# Side-chain variants of an antibody Fv against a helix-turn-helix regulator

The target was a helix-turn-helix transcriptional regulator from Oscillospiraceae, or possibly one domain of it.

Target sequence: MPLDYAAIGGRLQARRKELGITQEDAAERAGITVVYLSKIENGRVHPTLDLLDRLCCVLEYDLARAFTGVQTTSPDYGQEQVLRLFNACAPRVKPVVLHLLEQLATLT

Starting Fv, with the heavy and light chains each numbered sequentially: VH: QVQLVQSGAEVKKPGASVKVSCKAFGYTFTDSRIHWVRQAPGQGLEWVGWINPKRGRTNYAQKFQGRVTMTRDTSISTAYMELSRLRSDDTAVYYCARLNSSKGTLDIWGQGTMVTVSS VL: DIQMTQSPSSVSASVGDRVTIACRASESIDIFLNWYQQRPGKAPQLLIYAANILASGVPSRFSGSGSGTDFTLTINSLQPEDFATYYCQQNVTLNLTFGGGTKLEIK

Predicted structure:
């Protein structure tokens, strides 16, 4: 399934605007041209993972959060996988998994 | 008229330093990065680095790290590139060029400054 | 760094000929490729940007194509003023890289 680069780009743009950073400043700090960053934000290019990581560092944004729900065009994709993995866990492990998910859910 | 005008040719001995100037005309100097590109005789274009005149942030090609310093004086719309510990293979024409950020292009180039390093 | 490879390093051609010049990037640069023309003794001039968009004042006999890693500059019906050296350049990253150049010589 193709990655939803529009969703990834949209989250990065929203975070950049939340911080009040211009495209010019963010692009410079990430070491890329502003025309390339504009294409990233619009989902029109497929940047490398290294570049996405650099951009997330500039934007103080968790890389994993940028990829949330993007491995499918379905809004339920990650929900089904999490449920399958959880149900495959031993009963004794399930509380640990829920605790980890709770901790991750409070990340900002 | 938008243009970049560079300082004149230099002849240096190995081990010396050279400082090339690049004066901007006809646009707001602080709005655009200046890239420095050199060309040895009969050779291709080699990127040296950039400076953003607004706050003076720079980035240099790894090959020149530790030997090049790029500065600017915004009061006279002038960028500078200084290369130290010169060697004969630094003999080249050094260009400054403006990055047009909306197109991602080097759209205005200085006339070039010949730097000759000979003993 | 993104490496740019140009071929051929030189071409001999006659006025009126059609010439193609290739440029390859070491990783995908999408359409973020520029072409420059450098006449002898002069600074380079922008010829094409975004892989296929002619810069202002550039004659229609010039065209660019490609995306990703493989790009082509084509000159249809060569004119005397077209004998120059041509450089490709990526503009994904601010640490710019140029191809090695292709010198176009009169046959």
């Amino acid at each position: 399934m193709p990655l939803d680069y529009a969703a990834i780009g949209g989250r990065l743009q929203a975070r950049r605007k939340e911080l009040g950073i211009t495209q010019e400043d963010a692009a410079e700090r990430a070491g890329i041209t502003v025309v390339y960053l504009s294409k990233i934000e619009n989902g029109r290019v497929h940047p490398t993972l290294d570049l996405l990581d650099r951009l997330c560092c500039v934007l103080e944004y968790d890389l994993a959060r940028a990829f949330t729900g993007v491995q499918t065009t379905s809004p339920d994709y990650g929900q089904e996988q999490v449920l399958r993995l959880f149900n495959a866990c031993a009963p004794r492990v399930k509380p640990v998994v829920l605790h980890l998910l709770e901790q991750l859910a409070t990340l900002t | 008229q938008v243009q970049l005008v560079q300082s004149g040719a230099e002849v240096k001995k190995p081990g010396a330093s050279v400082k090339v100037s690049c004066k901007a005309f006809g646009y707001t100097f602080t709005d655009s990065r200046i890239h420095w590109v050199r060309q040895a005789p009969g050779q291709g274009l080699e990127w040296v680095g950039w400076i953003n005149p607004k706050r003076g942030r720079t980035n240099y090609a790894q090959k020149f790290q530790g030997r090049v310093t790029m500065t600017r004086d915004t009061s006279i719309s002038t960028a500078y590139m200084e290369l130290s510990r010169l060697r004969s293979d630094d003999t080249a024409v050094y260009y400054c060029a403006r990055l047009n950020s909306s197109k991602g292009t080097l759209d205005i180039w200085g006339q070039g400054t010949m730097v000759t390093v000979s003993s | 760094d993104i490496q740019m490879t140009q071929s051929p390093s030189s071409v001999s051609a006659s006025v009126g000929d059609r010439v193609t010049i290739a440029c390859r990037a070491s990783e995908s640069i999408d359409i973020f490729l520029n072409w420059y023309q450098q006449r002898p003794g002069k600074a380079p001039q922008l010829l094409i940007y975004a892989a296929n968009i002619l810069a202002s004042g550039v004659p229609s006999r010039f065209s660019g194509s490609g995306s990703g890693t493989d790009f082509t500059l084509t000159i249809n019906s060569l004119q005397p003023e077209d004998f120059a050296t041509y450089y490709c350049q990526q503009n994904v990253t601010l640490n710019l890289t140029f191809g090695g150049g292709t010198k176009l010589e009169i046959k």

All structures and binding outcomes were computed, and none was tested by experiment.

## The light-chain loops and heavy position 33

The first round made the swap light L94Y. In CDR-L3, the leucine lay against target E28, G31, I32 and T33, and its backbone hydrogen-bonded to that of G31. If tyrosine was introduced, the predicted verdict for binding was severe impairment. The variant had no reliable pose, so its contacts could not be read, but a rigid aromatic ring may have been too large for the space.

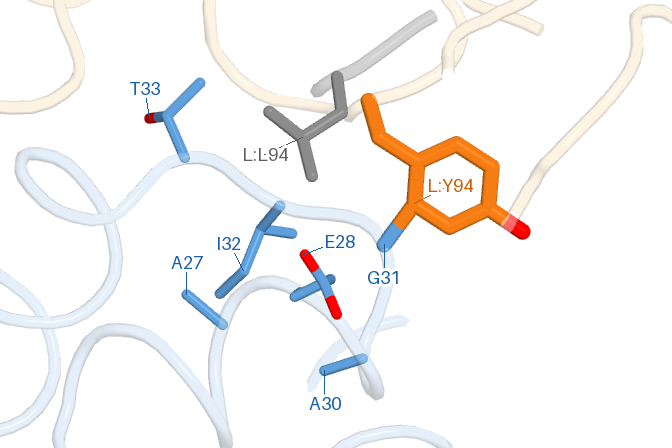
Light L94Y beside target E28, G31, I32 and T33, with the old side chain in gray, the new one in orange and the target residues in blue. Dashes in these pictures mark polar contacts in a single prediction; the description keeps to bonds found in a majority of the models.

The second round combined heavy R33K, light N91D and light T93F. Heavy R33 formed salt bridges with target E24 and E28, light N91 made a backbone hydrogen bond to target T33, and light T93 grazed target G31, I32 and T33. When these swaps were modeled, the complex was essentially unaffected, and the starting design remained the current lead. The lysine bridged only to E28, the aspartate kept the backbone bond, and the phenylalanine rested on I32, while light L94 lost its contact with E28. Gains and losses may have cancelled, or each may have mattered little.

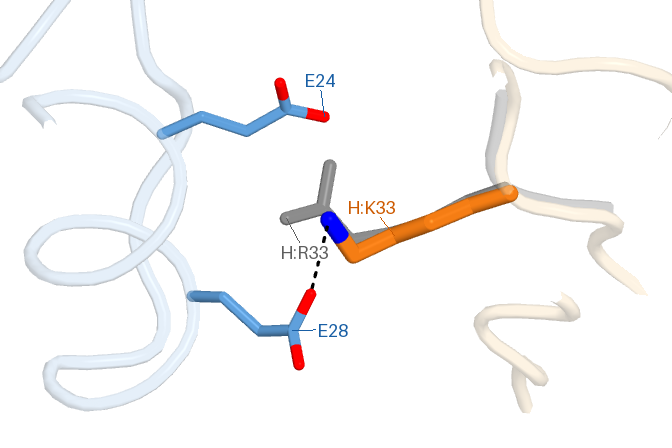
Heavy R33K with target E24 and E28.

Next came light F32I, at a CDR-L1 ring that sat against target V35, Y36 and K39. Scoring the swap suggested much poorer binding. No dependable complex emerged. Isoleucine is also hydrophobic, so the likelier problem was shape: it branches next to the backbone and may have fitted this patch badly.

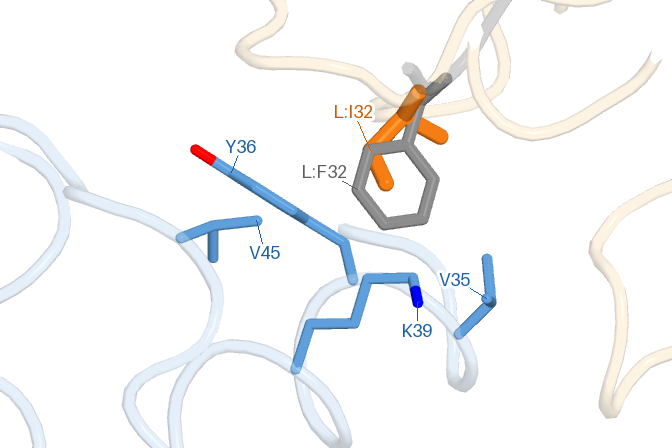
Light F32I with target V35, Y36, K39 and V45.

The fourth round joined heavy S102F, light T93Q and light L94F. Heavy S102 brushed target V35, light T93 skimmed target G31 to T33, and light L94 pressed against that stretch and target E28. With all three introduced, the computed verdict was a large impairment. The Fv could not be placed with confidence. No swap was isolated, although the result echoed the earlier aromatic replacement of light L94.

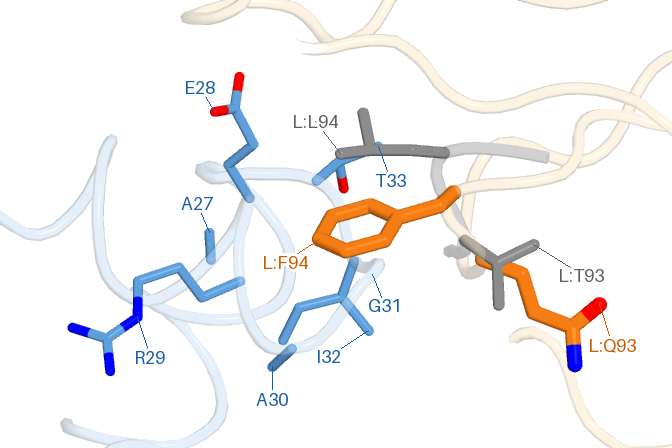
Light L94F and T93Q laid onto the earlier design's pose, beside target A27 through T33.

Light N91H then changed only the asparagine whose backbone bonded to target T33. When it was modeled, the complex was about as stable as before, and the swap was not kept. Histidine made the same hydrogen bond, as might be expected of a contact that does not use the side chain.

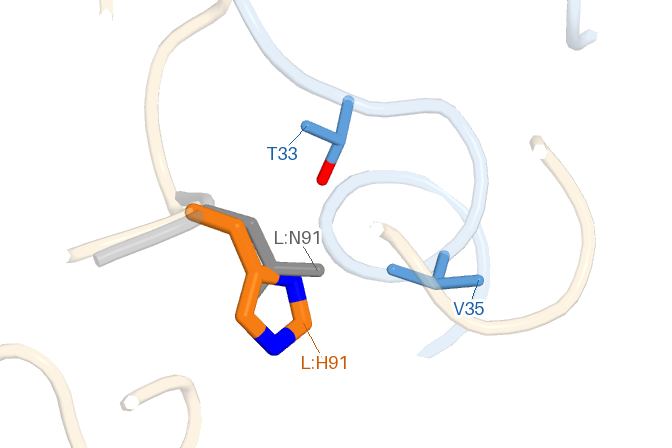
Light N91H with target T33 and V35.

The sixth round tried light V92S. The valine leaned on target Y36 and shared a backbone hydrogen bond with target T33. Scoring suggested roughly unchanged binding, and the current lead stood. The pose was different, however, with the serine faintly contacting target R15, E18 and R65. The tie therefore said little about whether serine could replace valine at the original site.

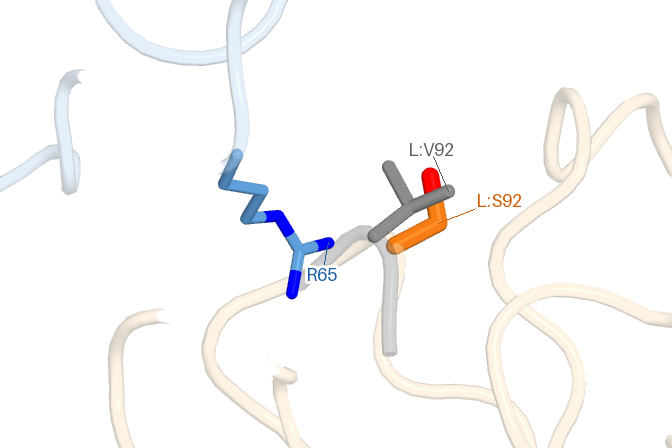
Light V92S near target R65, with the old binder laid onto the new pose.

Light N91G removed the side chain from the residue bonded through its backbone to target T33. If glycine was introduced, the predicted verdict was a large improvement, and this variant became the current lead. The hydrogen bond persisted and no new contact explained the gain. Since asparagine and histidine had performed alike, as had aspartate in combination, glycine may have relieved crowding or permitted a backbone conformation that the others disfavored.

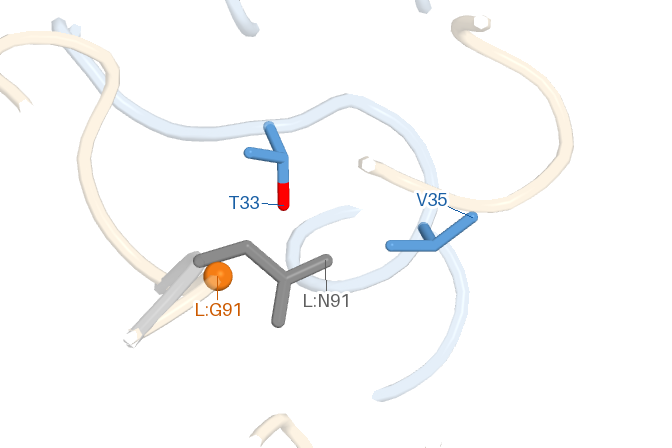
Light N91G with target T33 and V35.

The eighth round made heavy R33N in CDR-H1. In the current lead, the arginine lay against target E28 and formed a salt bridge with it. When the swap was modeled, the complex was largely unaffected, and arginine was retained. Asparagine scarcely reached E28, and heavy R57 now sat near the like charge of target R29. The salt bridge from heavy position 33 apparently contributed little overall, perhaps because pairing charges also costs them favorable contact with water.

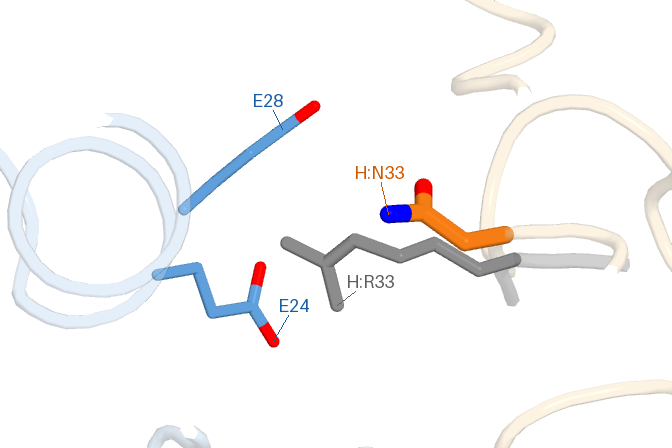
Heavy R33N with target E24 and E28.

Light V92L enlarged the residue that touched target Y36 and paired with the backbone of target T33. Scoring it suggested poorer binding. Leucine preserved both interactions and added backbone hydrogen bonding to T33, so the contacts did not account for the loss. The longer side chain may have sat less comfortably against Y36.

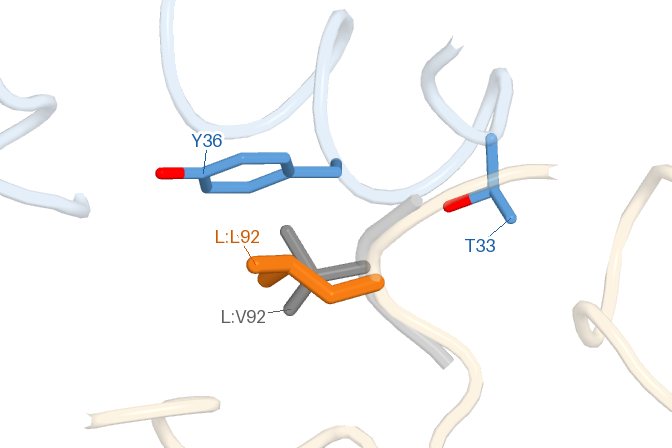
Light V92L with target T33 and Y36.

## CDR-H2, CDR-H3 and their neighbors

The tenth round combined heavy G104L, light D30F and light T93F. Heavy G104 lay just within reach of target V35, light D30 rested on target V45, and light T93 grazed target G31 to T33. With these swaps introduced, the expected verdict was severe impairment. The variant yielded no trustworthy pose. The added bulk may have crowded the interface, but no single swap could be blamed.

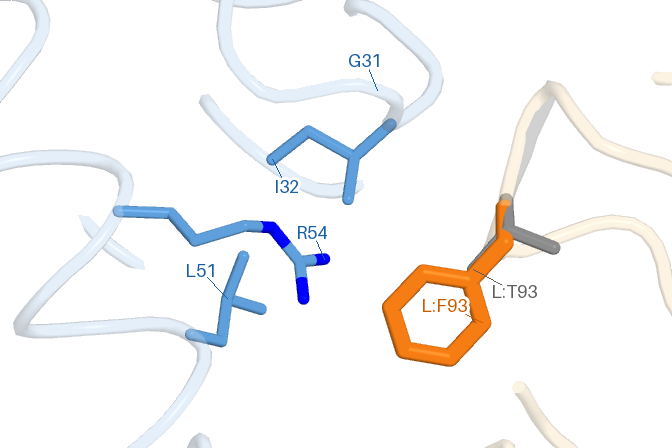
Light T93F with target G31, I32, L51 and R54.

Heavy N52I replaced a CDR-H2 asparagine that both touched target E28 and hydrogen-bonded to it. When it was modeled, the complex was strongly destabilized. Isoleucine still met E28 but could not donate the hydrogen bond, and heavy R33 lost its packing and salt bridge there. Because removing that arginine had mattered little, the likelier cause was a nonpolar group replacing a polar partner of the carboxylate.

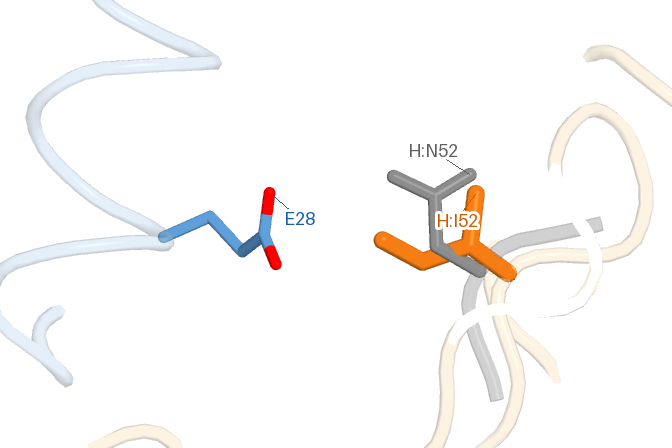
Heavy N52I with target E28.

The twelfth round made heavy R33K, R57K and G104H together. Both arginines formed salt bridges with target E28, while the glycine brushed target V35. Scoring the set suggested much poorer binding. Heavy K33 kept its salt bridge, but heavy K57 only lay against E28. Heavy H104 settled on target T33, with which light L94 lost contact. Either the lost charge pair or intrusion by the histidine could have been responsible, and the round did not separate them.

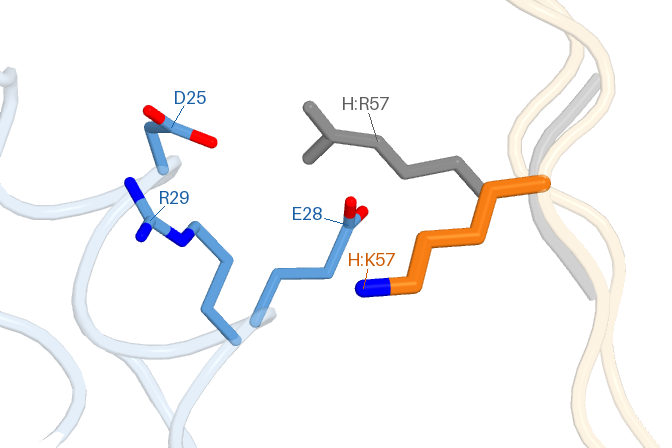
Heavy R57K with target D25, E28 and R29.

Heavy S102V altered a CDR-H3 serine in marginal contact with target V35. If valine was introduced, the predicted verdict was impairment. Its contact with V35 remained just as slight, leaving no clear explanation. A hydrophobic group may simply have been unwelcome at a position where it found little to cover.

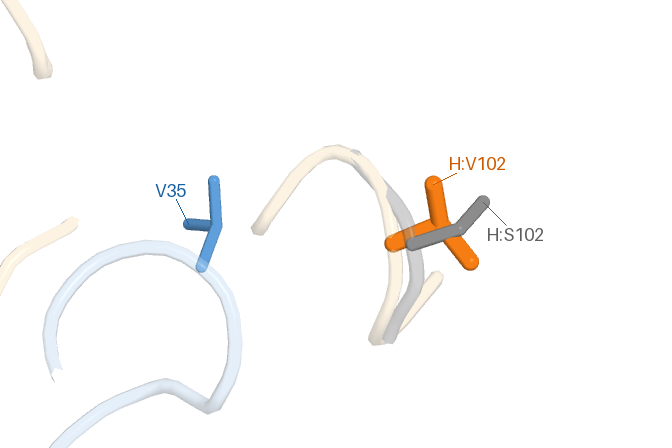
Heavy S102V with target V35.

The next swap, heavy W50N, replaced a CDR-H2 tryptophan lying against target E28. When it was modeled, the complex was greatly destabilized. Asparagine made no consistent contact with the target. The broad indole ring probably supplied a surface for the glutamate side chain that a small amide could not provide.

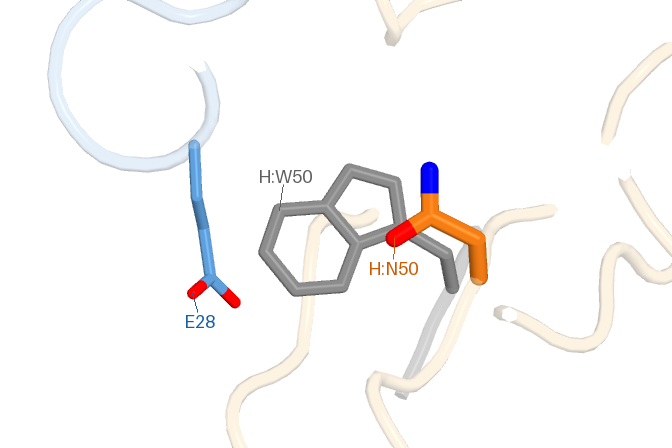
Heavy W50N with target E28.

Heavy G104A added a methyl group where glycine had only skimmed target V35. Scoring the swap suggested better binding, and it joined light N91G in the current lead. Alanine now nestled against target T33, plausibly filling a small gap. Leucine and histidine at this position had appeared in much poorer variants, which was consistent with limited room, although neither was tried alone.

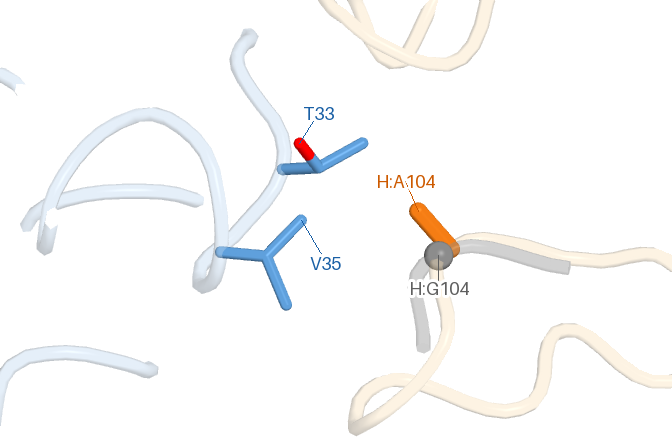
Heavy G104A with target T33 and V35.

## Around target residues 31 to 39

The sixteenth round tried light T93E, at the threonine on the fringe of target G31, I32 and T33. If glutamate was introduced, the computed verdict was no appreciable change, so the current lead stayed. The new side chain lightly touched target G31, I32 and R54 without forming a salt bridge to the arginine. Such loose contacts probably contributed little.

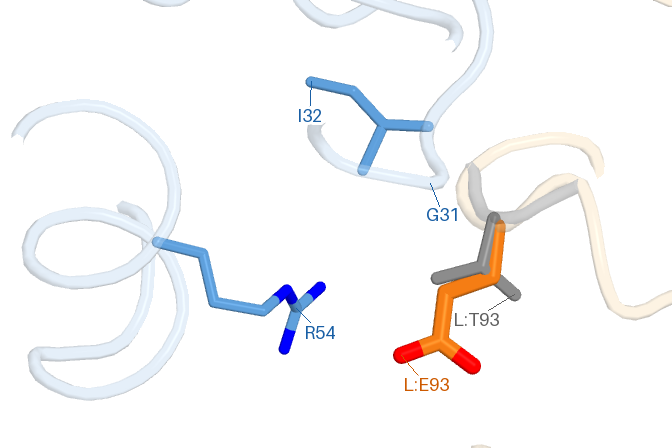
Light T93E with target G31, I32 and R54.

Light L94V shortened the leucine that spanned target E28, G31, I32 and T33. When it was modeled, the complex was strongly destabilized. Valine retained the backbone bond to G31 and the packing along G31 to T33, but no longer reached E28. Together with the aromatic variants, this implied a narrow preference for the length and shape of leucine.

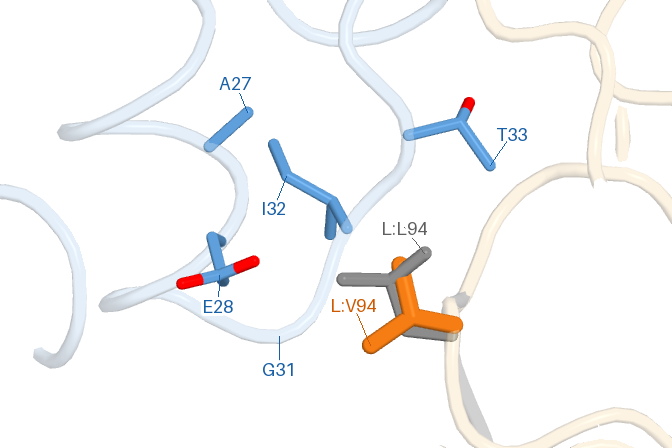
Light L94V with target E28, G31, I32 and T33.

The eighteenth round combined heavy R33L, light F32L and light T93E. In the current lead, heavy R33 bridged to target E24 and E28, light F32 covered target V35, Y36 and K39, and light T93 grazed target G31 to T33. Scoring the combination suggested better binding, and all three swaps were carried forward.

Heavy L33 hardly contacted E28, light L32 covered the same residues as the ring had, and light E93 lay loosely by target G31, I32 and R54. Elsewhere, heavy R57 gained a salt bridge with target D25, and heavy A104 gained packing against target V35. The interface may have settled more closely, but no one swap could be credited, and light T93E alone had been neutral.

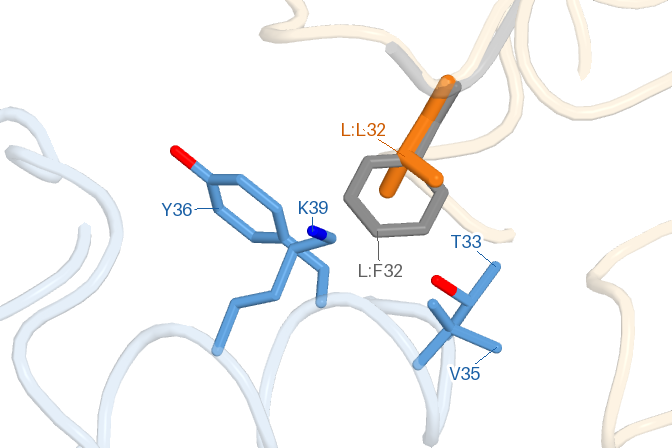
Light F32L with target T33, V35, Y36 and K39.

## The interface as a whole

The best design overall carried heavy R33L and G104A with light F32L, N91G and T93E. It was predicted to bind far better than the starting design, and its interface was modeled with confidence.

Final sequence: VH: QVQLVQSGAEVKKPGASVKVSCKAFGYTFTDSLIHWVRQAPGQGLEWVGWINPKRGRTNYAQKFQGRVTMTRDTSISTAYMELSRLRSDDTAVYYCARLNSSKATLDIWGQGTMVTVSS VL: DIQMTQSPSSVSASVGDRVTIACRASESIDILLNWYQQRPGKAPQLLIYAANILASGVPSRFSGSGSGTDFTLTINSLQPEDFATYYCQQGVELNLTFGGGTKLEIK

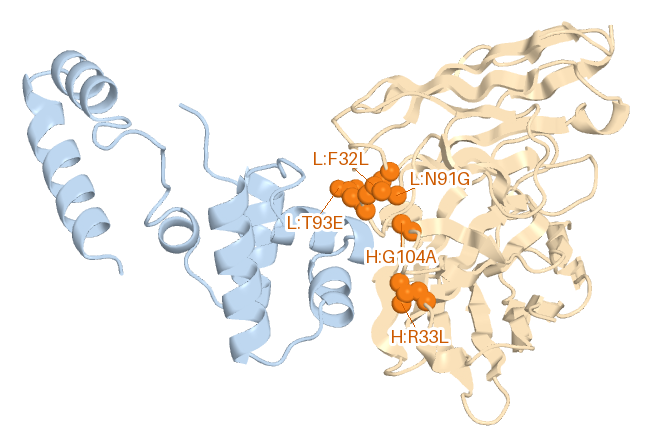
The whole final complex, with the target in pale blue, the binder in pale orange and the side chains that differ from the start as orange spheres.

On the heavy chain, the predictions favored surrounding target E28 with a broad aromatic surface at position 50 and a hydrogen-bond donor at 52. Arginine at heavy 57, bridging to target D25 and E28, also appeared worth keeping, although it was replaced only in combination. A salt bridge from heavy 33 was dispensable. In CDR-H3, they favored a small alanine at heavy 104 against target T33 and V35, and serine over valine at heavy 102.

On the light chain, they favored glycine at 91, valine at 92 and leucine at 94, whose backbones hydrogen-bonded to the target loop from G31 to T33. Light 93 was more permissive. Light 32 suited phenylalanine or, in the combination tried, leucine against target V35, Y36 and K39, while the neighboring light D30 paired with the charge of K39.

The predictions argued against shortening light 94 or making it aromatic, against isoleucine at light 32 or heavy 52, and against leucine at light 92. They also disfavored a small polar residue at heavy 50 and the addition of several bulky side chains at once.